Minibinder variants against a DUF2007 domain-containing protein

The target is a DUF2007 domain-containing protein, and the sequence used here may be a single domain of it. The site is a mostly helical surface that mixes nonpolar side chains with polar and acidic ones.

Target sequence: MKELLRTTDPTIIAFATALLQGEDIDAFPVDVHMSVLEGSIGILPRRLFVPEEDWDRACRVMSDNGIPTTP

The starting binder, a helical minibinder of 87 residues: SPEARARFERLLGGIERVAEELARDLSPERAAEARAVGRLIRELGEAKARTEPDAVPFVIELFKRLLAFADEGGSYEDTAREMRRLA

Predicted starting complex, target first:
Amino acid sequence: MKELLRTTDPTIIAFATALLQGEDIDAFPVDVHMSVLEGSIGILPRRLFVPEEDWDRACRVMSDNGIPTTP
Amino acid sequence: SPEARARFERLLGGIERVAEELARDLSPERAAEARAVGRLIRELGEAKARTEPDAVPFVIELFKRLLAFADEGGSYEDTAREMRRLA
Repeated sequence: MKELLRTTDPTIIAFATALLQGEDIDAFPVDVHMSVLEGSIGILPRRLFVPEEDWDRACRVMSDNGIPTTP
Repeated sequence: SPEARARFERLLGGIERVAEELARDLSPERAAEARAVGRLIRELGEAKARTEPDAVPFVIELFKRLLAFADEGGSYEDTAREMRRLA
């Protein structure tokens, strides 16, 4: 598994996940949850992982649709 | 082609899943509207697929309108009008 993108914007995760499903690429969202009582949801990044064999193709899908990926 | 149809169907399935997830976090009225946008995406996408060899780019543009609707709180009427204009 390799990290495709990391963002605090859940809309980007939703967009990327549906695009990858259309390309038959498995996407795995990984949330690192701390306490909700801290109230800083926007600072907890959401990460999207894909299989390494699909990573290059997934990056092209993101680029074609204007979604920034993590270097 | 069979491959293009499969890609189209998978994308629509993903979009519908997203619409349901968005609806869970909305008020009942907004949730009903988000689901209606999702249904409109399938309707317009299927109609486009009857005349275009690859309707995936069109459906992607409609999906952006769904995401903007949910994120920005735009009106259903404006969203539906824009989606029909893109068709």

The site runs mainly from Asp9 to Asp24 of the target, and the starting binder meets it with helices 1 and 3. Every structure and outcome here comes from computation, not measurement. Each round edits the reference, meaning the best design so far, and is compared with it.

Round 1. With leucine in place of Val37 and arginine in place of Asp71, the binder is predicted to hold the target more tightly than the starting design does. Position 37, in helix 2, has no lasting target contact with either side chain. In helix 3, Asp71 only grazes target Thr11, whereas the longer arginine lies against it and forms a hydrogen bond. That bond is a plausible cause, but neither edit is tested alone. Both are carried forward.

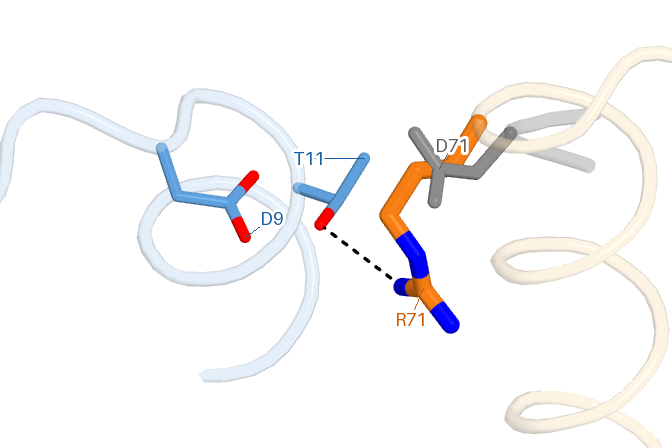
Arginine in place of Asp71 near target Asp9 and Thr11, with the old side chain gray, the new one orange and target residues blue. These views use one predicted model apiece and draw its polar contacts as dashes; only those that persist from model to model count as bonds in the text.

Round 2. Aspartate in place of Arg17 is about neutral for predicted binding. This helix 1 arginine forms a hydrogen bond with target Gln21, which the shorter aspartate hardly reaches. The bond seems to add little, as is common where water competes for polar groups. The reference keeps Arg17.

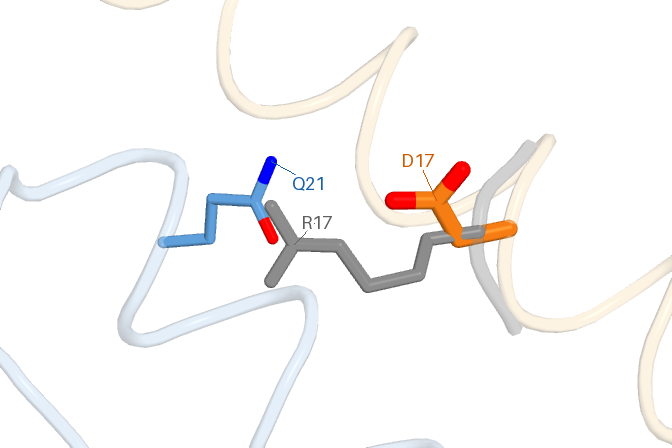
Aspartate in place of Arg17, beside target Gln21.

Round 3. For glutamate in place of Arg17 together with phenylalanine in place of Leu67, the prediction is greatly reduced binding. In the reference, Arg17 bonds to target Gln21, and Leu67 in helix 3 rests against target Phe15. The variant cannot be placed reliably on the target, so its contacts are unknown, and this round cannot divide the blame. Neither edit is kept.

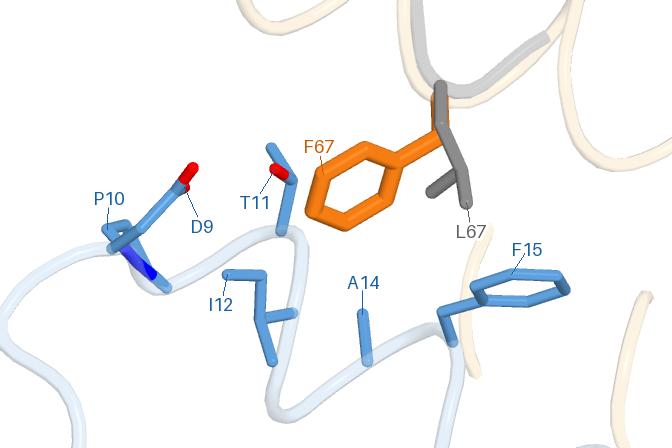
Phenylalanine in place of Leu67, laid onto the earlier design's pose near target Thr11, Ile12, Ala14 and Phe15.

Round 4. Against the reference, the variant with valine in place of Ala19 wins on predicted affinity by a wide margin. Neither side chain at this helix 1 position keeps steady contact with the target. Its neighbours gain contacts, however: binder Leu11 with target Ala18, binder Val18 with target Thr17, and binder Leu22 with target Ala14. The larger valine may adjust packing within the binder and seat helix 1 more closely. This variant becomes the reference.

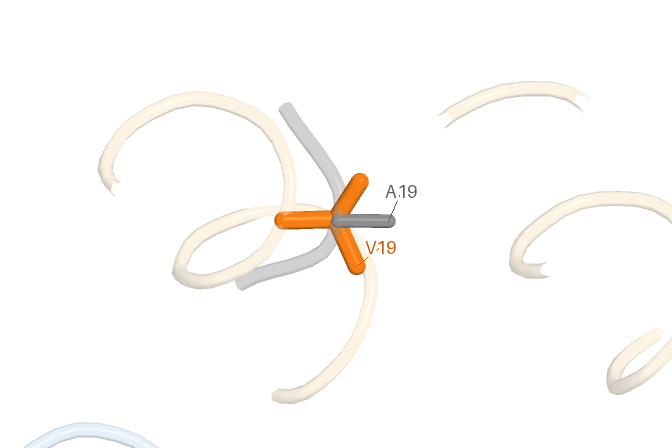
Valine in place of Ala19, with no target residue near enough to be drawn.

Round 5. Predicted binding with phenylalanine in place of Ile60 worsens sharply. The isoleucine, in helix 3, sits against target Phe15 and Leu19. The new ring meets target Ile12 and Phe15, and the binder moves on the site. Binder Arg10 loses its hydrogen bonds to the backbone of target Gln21 and Gly22 and pairs with target Glu23 instead. The ring is probably too bulky for the original arrangement, and Ile60 stays.

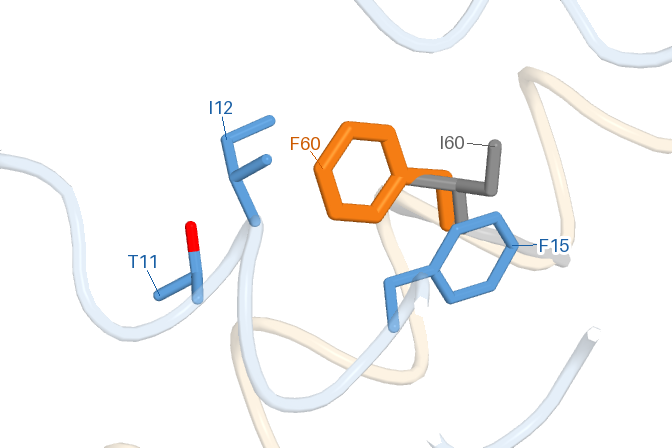
Phenylalanine in place of Ile60 near target Thr11, Ile12 and Phe15, with the old binder laid onto the new pose.

Round 6. With leucine in place of Ile60, the binder is expected to hold the target more loosely than the reference does. Leucine still touches target Phe15 and Leu19. Elsewhere, binder Leu22 leaves target Ala14, and binder Arg71 trades its hydrogen bond to target Thr11 for simple contact and a salt bridge with target Asp9. As the two side chains are equal in size, isoleucine's branch next to the backbone may be what suits this spot. The edit is dropped.

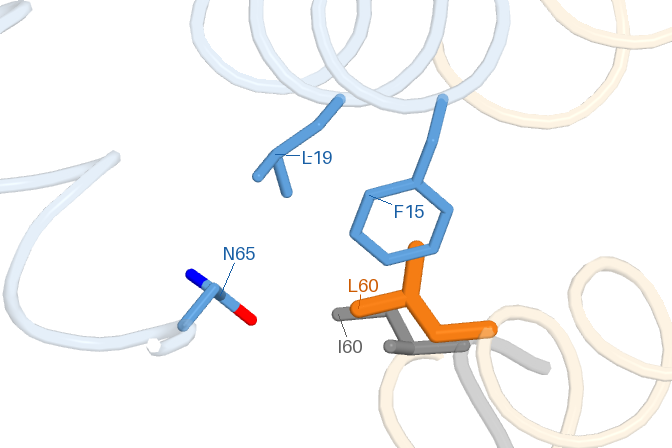
Leucine in place of Ile60, with target Phe15, Leu19 and Asn65.

Round 7. Tryptophan in place of Arg71 badly hurts predicted binding. The ring lies against target Pro10 and Thr11 without making arginine's hydrogen bond to the latter. Binder Val18 and Leu22 also lose touch with target Thr17 and Ala14, respectively. This end of the site appears to suit a flexible hydrogen bond donor better than a broad, rigid ring. Arg71 remains.

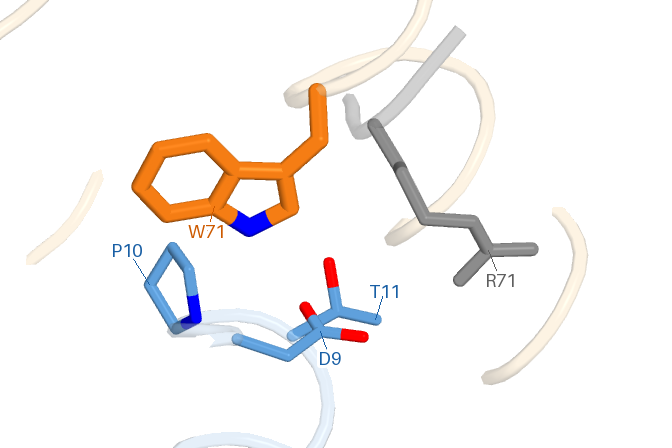
Tryptophan in place of Arg71, with target Asp9, Pro10 and Thr11.

Round 8. For histidine in place of Arg10 and phenylalanine in place of Gly14, both in helix 1, the prediction is much weaker binding. Arg10 bonds to the backbone of target Gln21 and Gly22 and reaches target Asp24, while histidine only leans on Gln21. Gly14 skims target Ala18 and Gln21, whereas phenylalanine covers these plus target Ala14 and Thr17. The binder shifts, and its Arg17, Val18 and Leu22 lose contacts. The missing bonds, a ring wedged between the helices, or both could be responsible. Neither edit is kept.

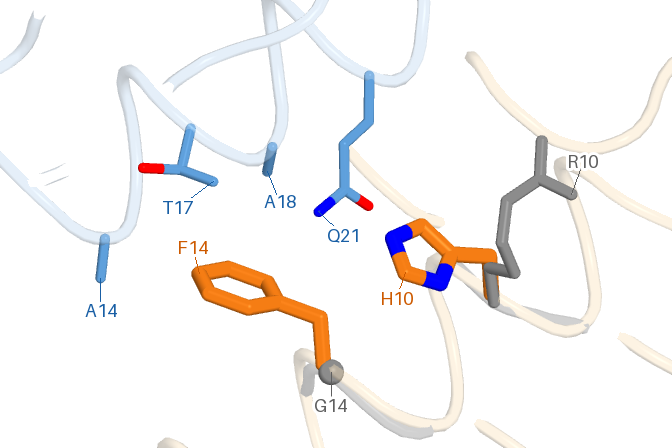
Histidine in place of Arg10 and phenylalanine in place of Gly14 near target Ala14, Thr17, Ala18 and Gln21, with the old binder laid onto the new pose.

Round 9. Against the reference, the variant with phenylalanine in place of Leu67 loses heavily on computed affinity. Leucine fits against target Thr11 and Phe15, but the variant has no dependable position on the target. This edit alone thus produces the kind of loss seen in round 3, perhaps because the ring lacks room. Leu67 stays.

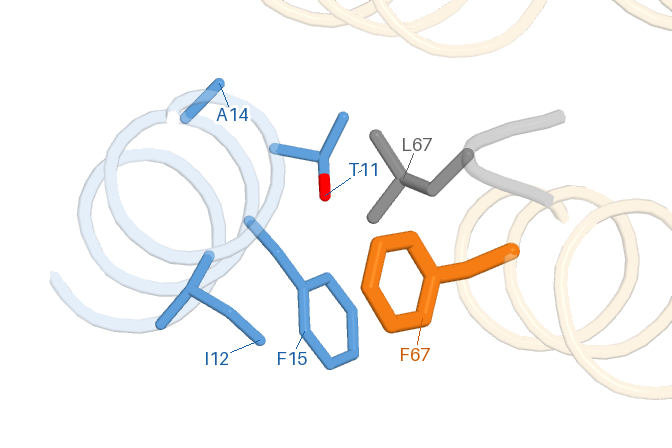
Phenylalanine in place of Leu67, with target Thr11, Ile12, Ala14 and Phe15.

Round 10. Modelled binding with methionine in place of Arg7 worsens greatly. The arginine, early in helix 1, forms a salt bridge with target Glu23. Uncharged methionine settles against target Gly22 instead, which suggests that the acidic side chain needs a polar partner. The reference keeps Arg7.

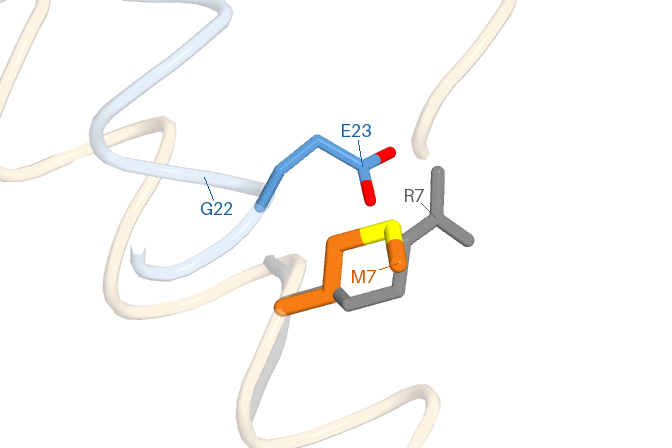
Methionine in place of Arg7, beside target Gly22 and Glu23.

Round 11. With valine in place of Leu22, the binder is predicted to hold the target far more loosely than the reference does. Leucine reaches from helix 1 to target Ala14, while valine makes no lasting contact. Binder Leu11, Val18 and Leu67 also part from target Ala18, Thr17 and Thr11, respectively. Leucine's extra length seems to steady the wider interface, and it is retained.

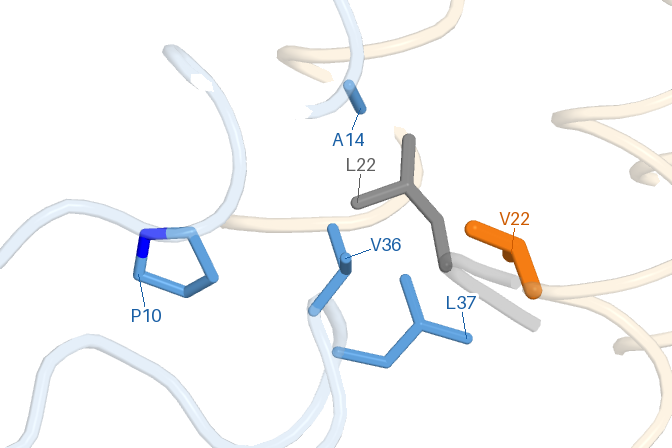
Valine in place of Leu22, with target Pro10, Ala14, Val36 and Leu37.

Round 12. Glutamine in place of Val18 helps predicted binding. Both side chains extend from helix 1 to target Ala14 and Thr17, so the contacts do not explain the gain. Glutamine is longer and generally more at home in a helix, and either property could contribute. This variant becomes the reference.

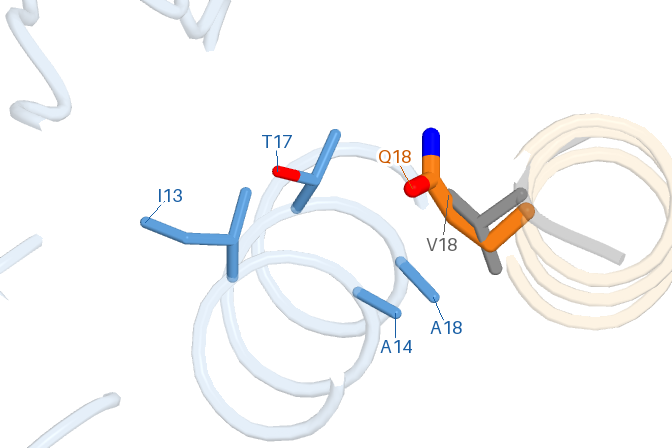
Glutamine in place of Val18, with target Ile13, Ala14, Thr17 and Ala18.

Round 13. For threonine in place of Gln18, the prediction is reduced binding. Contact with target Ala14 and Thr17 is again unchanged. Threonine is polar but shaped like valine, so glutamine's advantage more likely comes from reach or helix preference than from polarity alone. Gln18 stays.

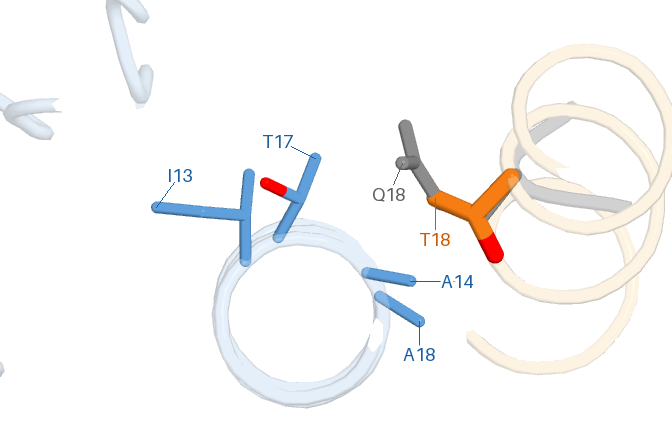
Threonine in place of Gln18, with target Ile13, Ala14, Thr17 and Ala18.

Round 14. Against the reference, the variant with valine in place of Ile60 and asparagine in place of Leu67 loses by a wide margin on predicted affinity. Valine preserves contact with target Phe15 and Leu19. Asparagine still meets target Thr11 but gives up Phe15, and binder Arg10 loses its bond to the backbone of target Gln21. Less nonpolar cover for the target's ring is a plausible cause, though the edits are not separated. Both are dropped.

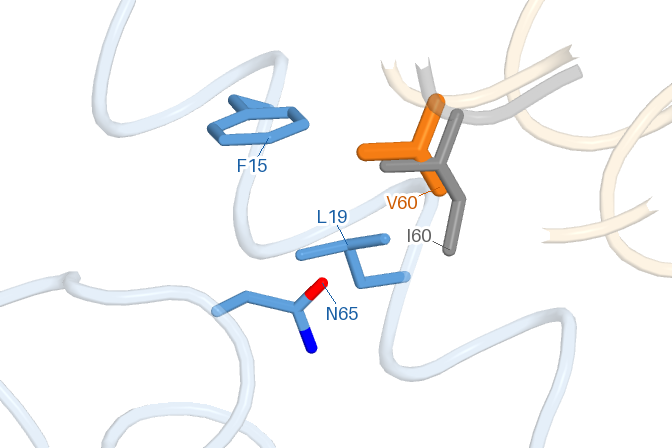
Valine in place of Ile60, with target Phe15, Leu19 and Asn65.

Round 15. Predicted binding with phenylalanine in place of Ile60, now alongside Gln18, worsens sharply. The ring misses target Leu19 and lies against target Thr11, Ile12 and Phe15. As in round 5, the binder shifts and its Arg10 exchanges backbone bonds for a salt bridge with target Glu23. Binder Arg7 also loses its own bridge to that residue. Excess bulk is again the likely cause, and Ile60 remains.

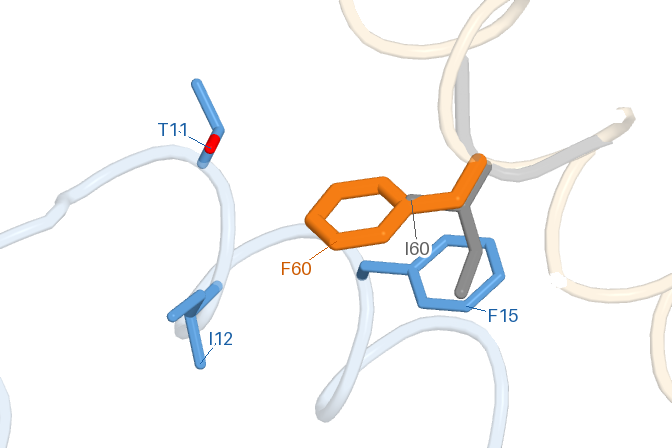
Phenylalanine in place of Ile60 beside target Thr11, Ile12 and Phe15, with the old binder overlaid on the new pose.

Round 16. With tyrosine in place of Phe63, the binder is expected to hold the target about as tightly as the reference does. Either ring at this helix 3 position covers target Ala14, Phe15 and Ala18. Tyrosine adds contact with target Leu19 and a hydrogen bond to the backbone of target Ala14. The cost of taking its hydroxyl out of water may cancel those gains. The reference keeps Phe63.

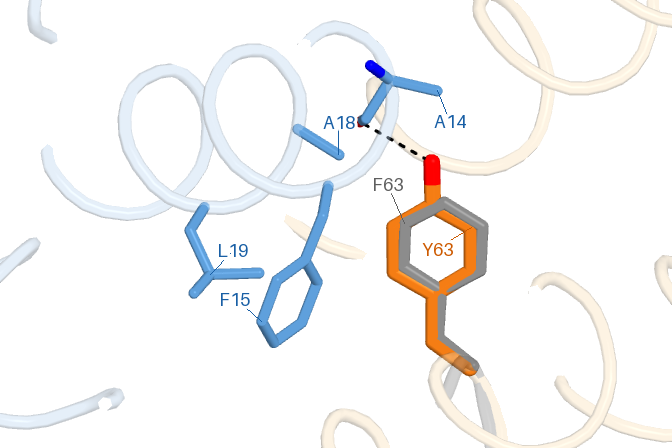
Tyrosine in place of Phe63, with target Ala14, Phe15, Ala18 and Leu19.

Round 17. Threonine in place of Ile60 is roughly neutral for computed binding. It keeps contact with target Phe15 but not Leu19. Threonine branches next to the backbone as isoleucine does, unlike leucine and phenylalanine, so shape may matter more here than nonpolar surface. The reference is unchanged.

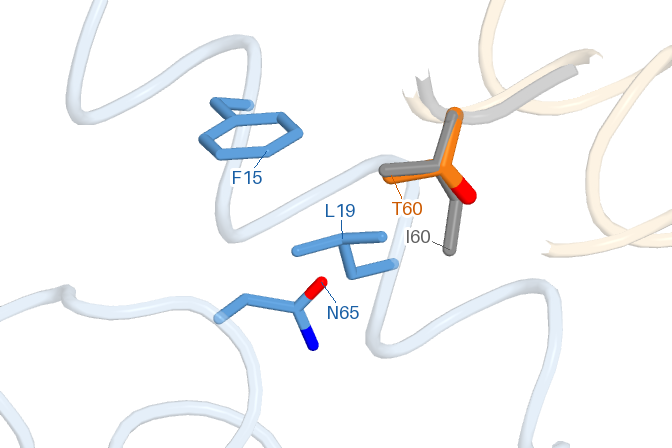
Threonine in place of Ile60, with target Phe15, Leu19 and Asn65.

Round 18. For histidine in place of Arg7, the prediction is essentially unchanged binding. Histidine touches target Gly22 and replaces the salt bridge to target Glu23 with a hydrogen bond. Binder Gln18 gains contact with target Ala18, while binder Arg10 loses its bond to the backbone of target Gln21. Set beside methionine in round 10, this suggests that a hydrogen bond can stand in for the salt bridge. Arg7 stays.

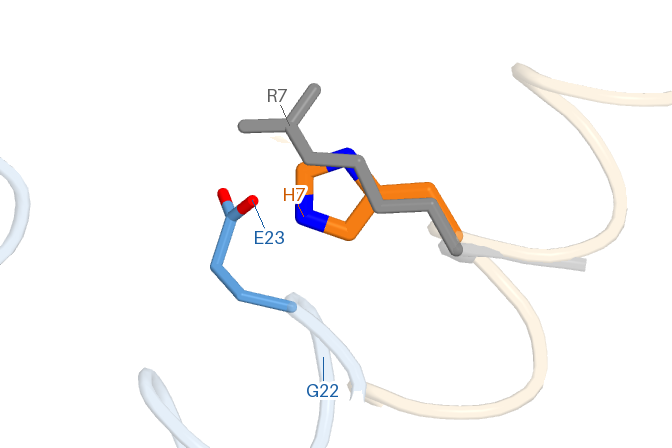
Histidine in place of Arg7, beside target Gly22 and Glu23.

The best design overall is the round 12 variant, with glutamine in place of Val18, valine in place of Ala19, leucine in place of Val37 and arginine in place of Asp71. It ranks far above the start in predicted binding, and its interface is modelled with confidence.

Final sequence: SPEARARFERLLGGIERQVEELARDLSPERAAEARALGRLIRELGEAKARTEPDAVPFVIELFKRLLAFAREGGSYEDTAREMRRLA

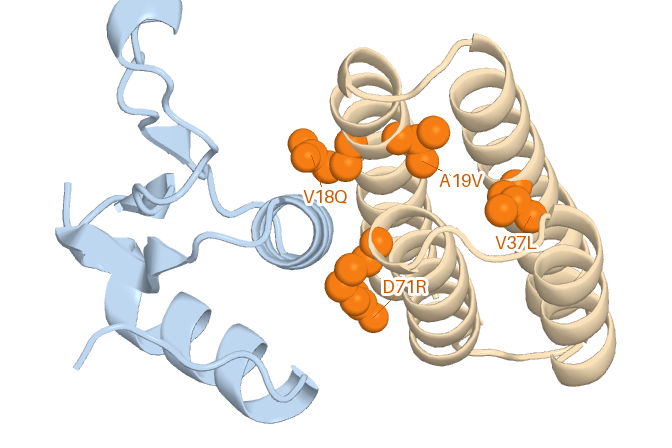
The final complex, with the target pale blue, the binder pale orange and side chains that differ from the start as orange spheres.

Against this target, the predictions favor close-fitting side chains around target Phe15 and Leu19. On the binder, that means isoleucine or the similarly branched threonine at 60, phenylalanine or tyrosine at 63, and leucine at 67. Along helix 1 they favor glutamine at 18 and leucine at 22 facing target Ala14, supported indirectly by valine at 19.

At the ends of the site they favor polar partners: arginine or histidine at 7 for target Glu23, and arginine at 71 for target Thr11. Binder Arg10 bonds to the target backbone in the best design, though it is never edited alone, while the bond from binder Arg17 appears dispensable. The edits to avoid are phenylalanine at 60 or 67, tryptophan at 71, methionine at 7 and valine at 22, and, with smaller predicted losses, leucine at 60 and threonine at 18. Histidine at 10 combined with phenylalanine at 14 is also strongly disfavored.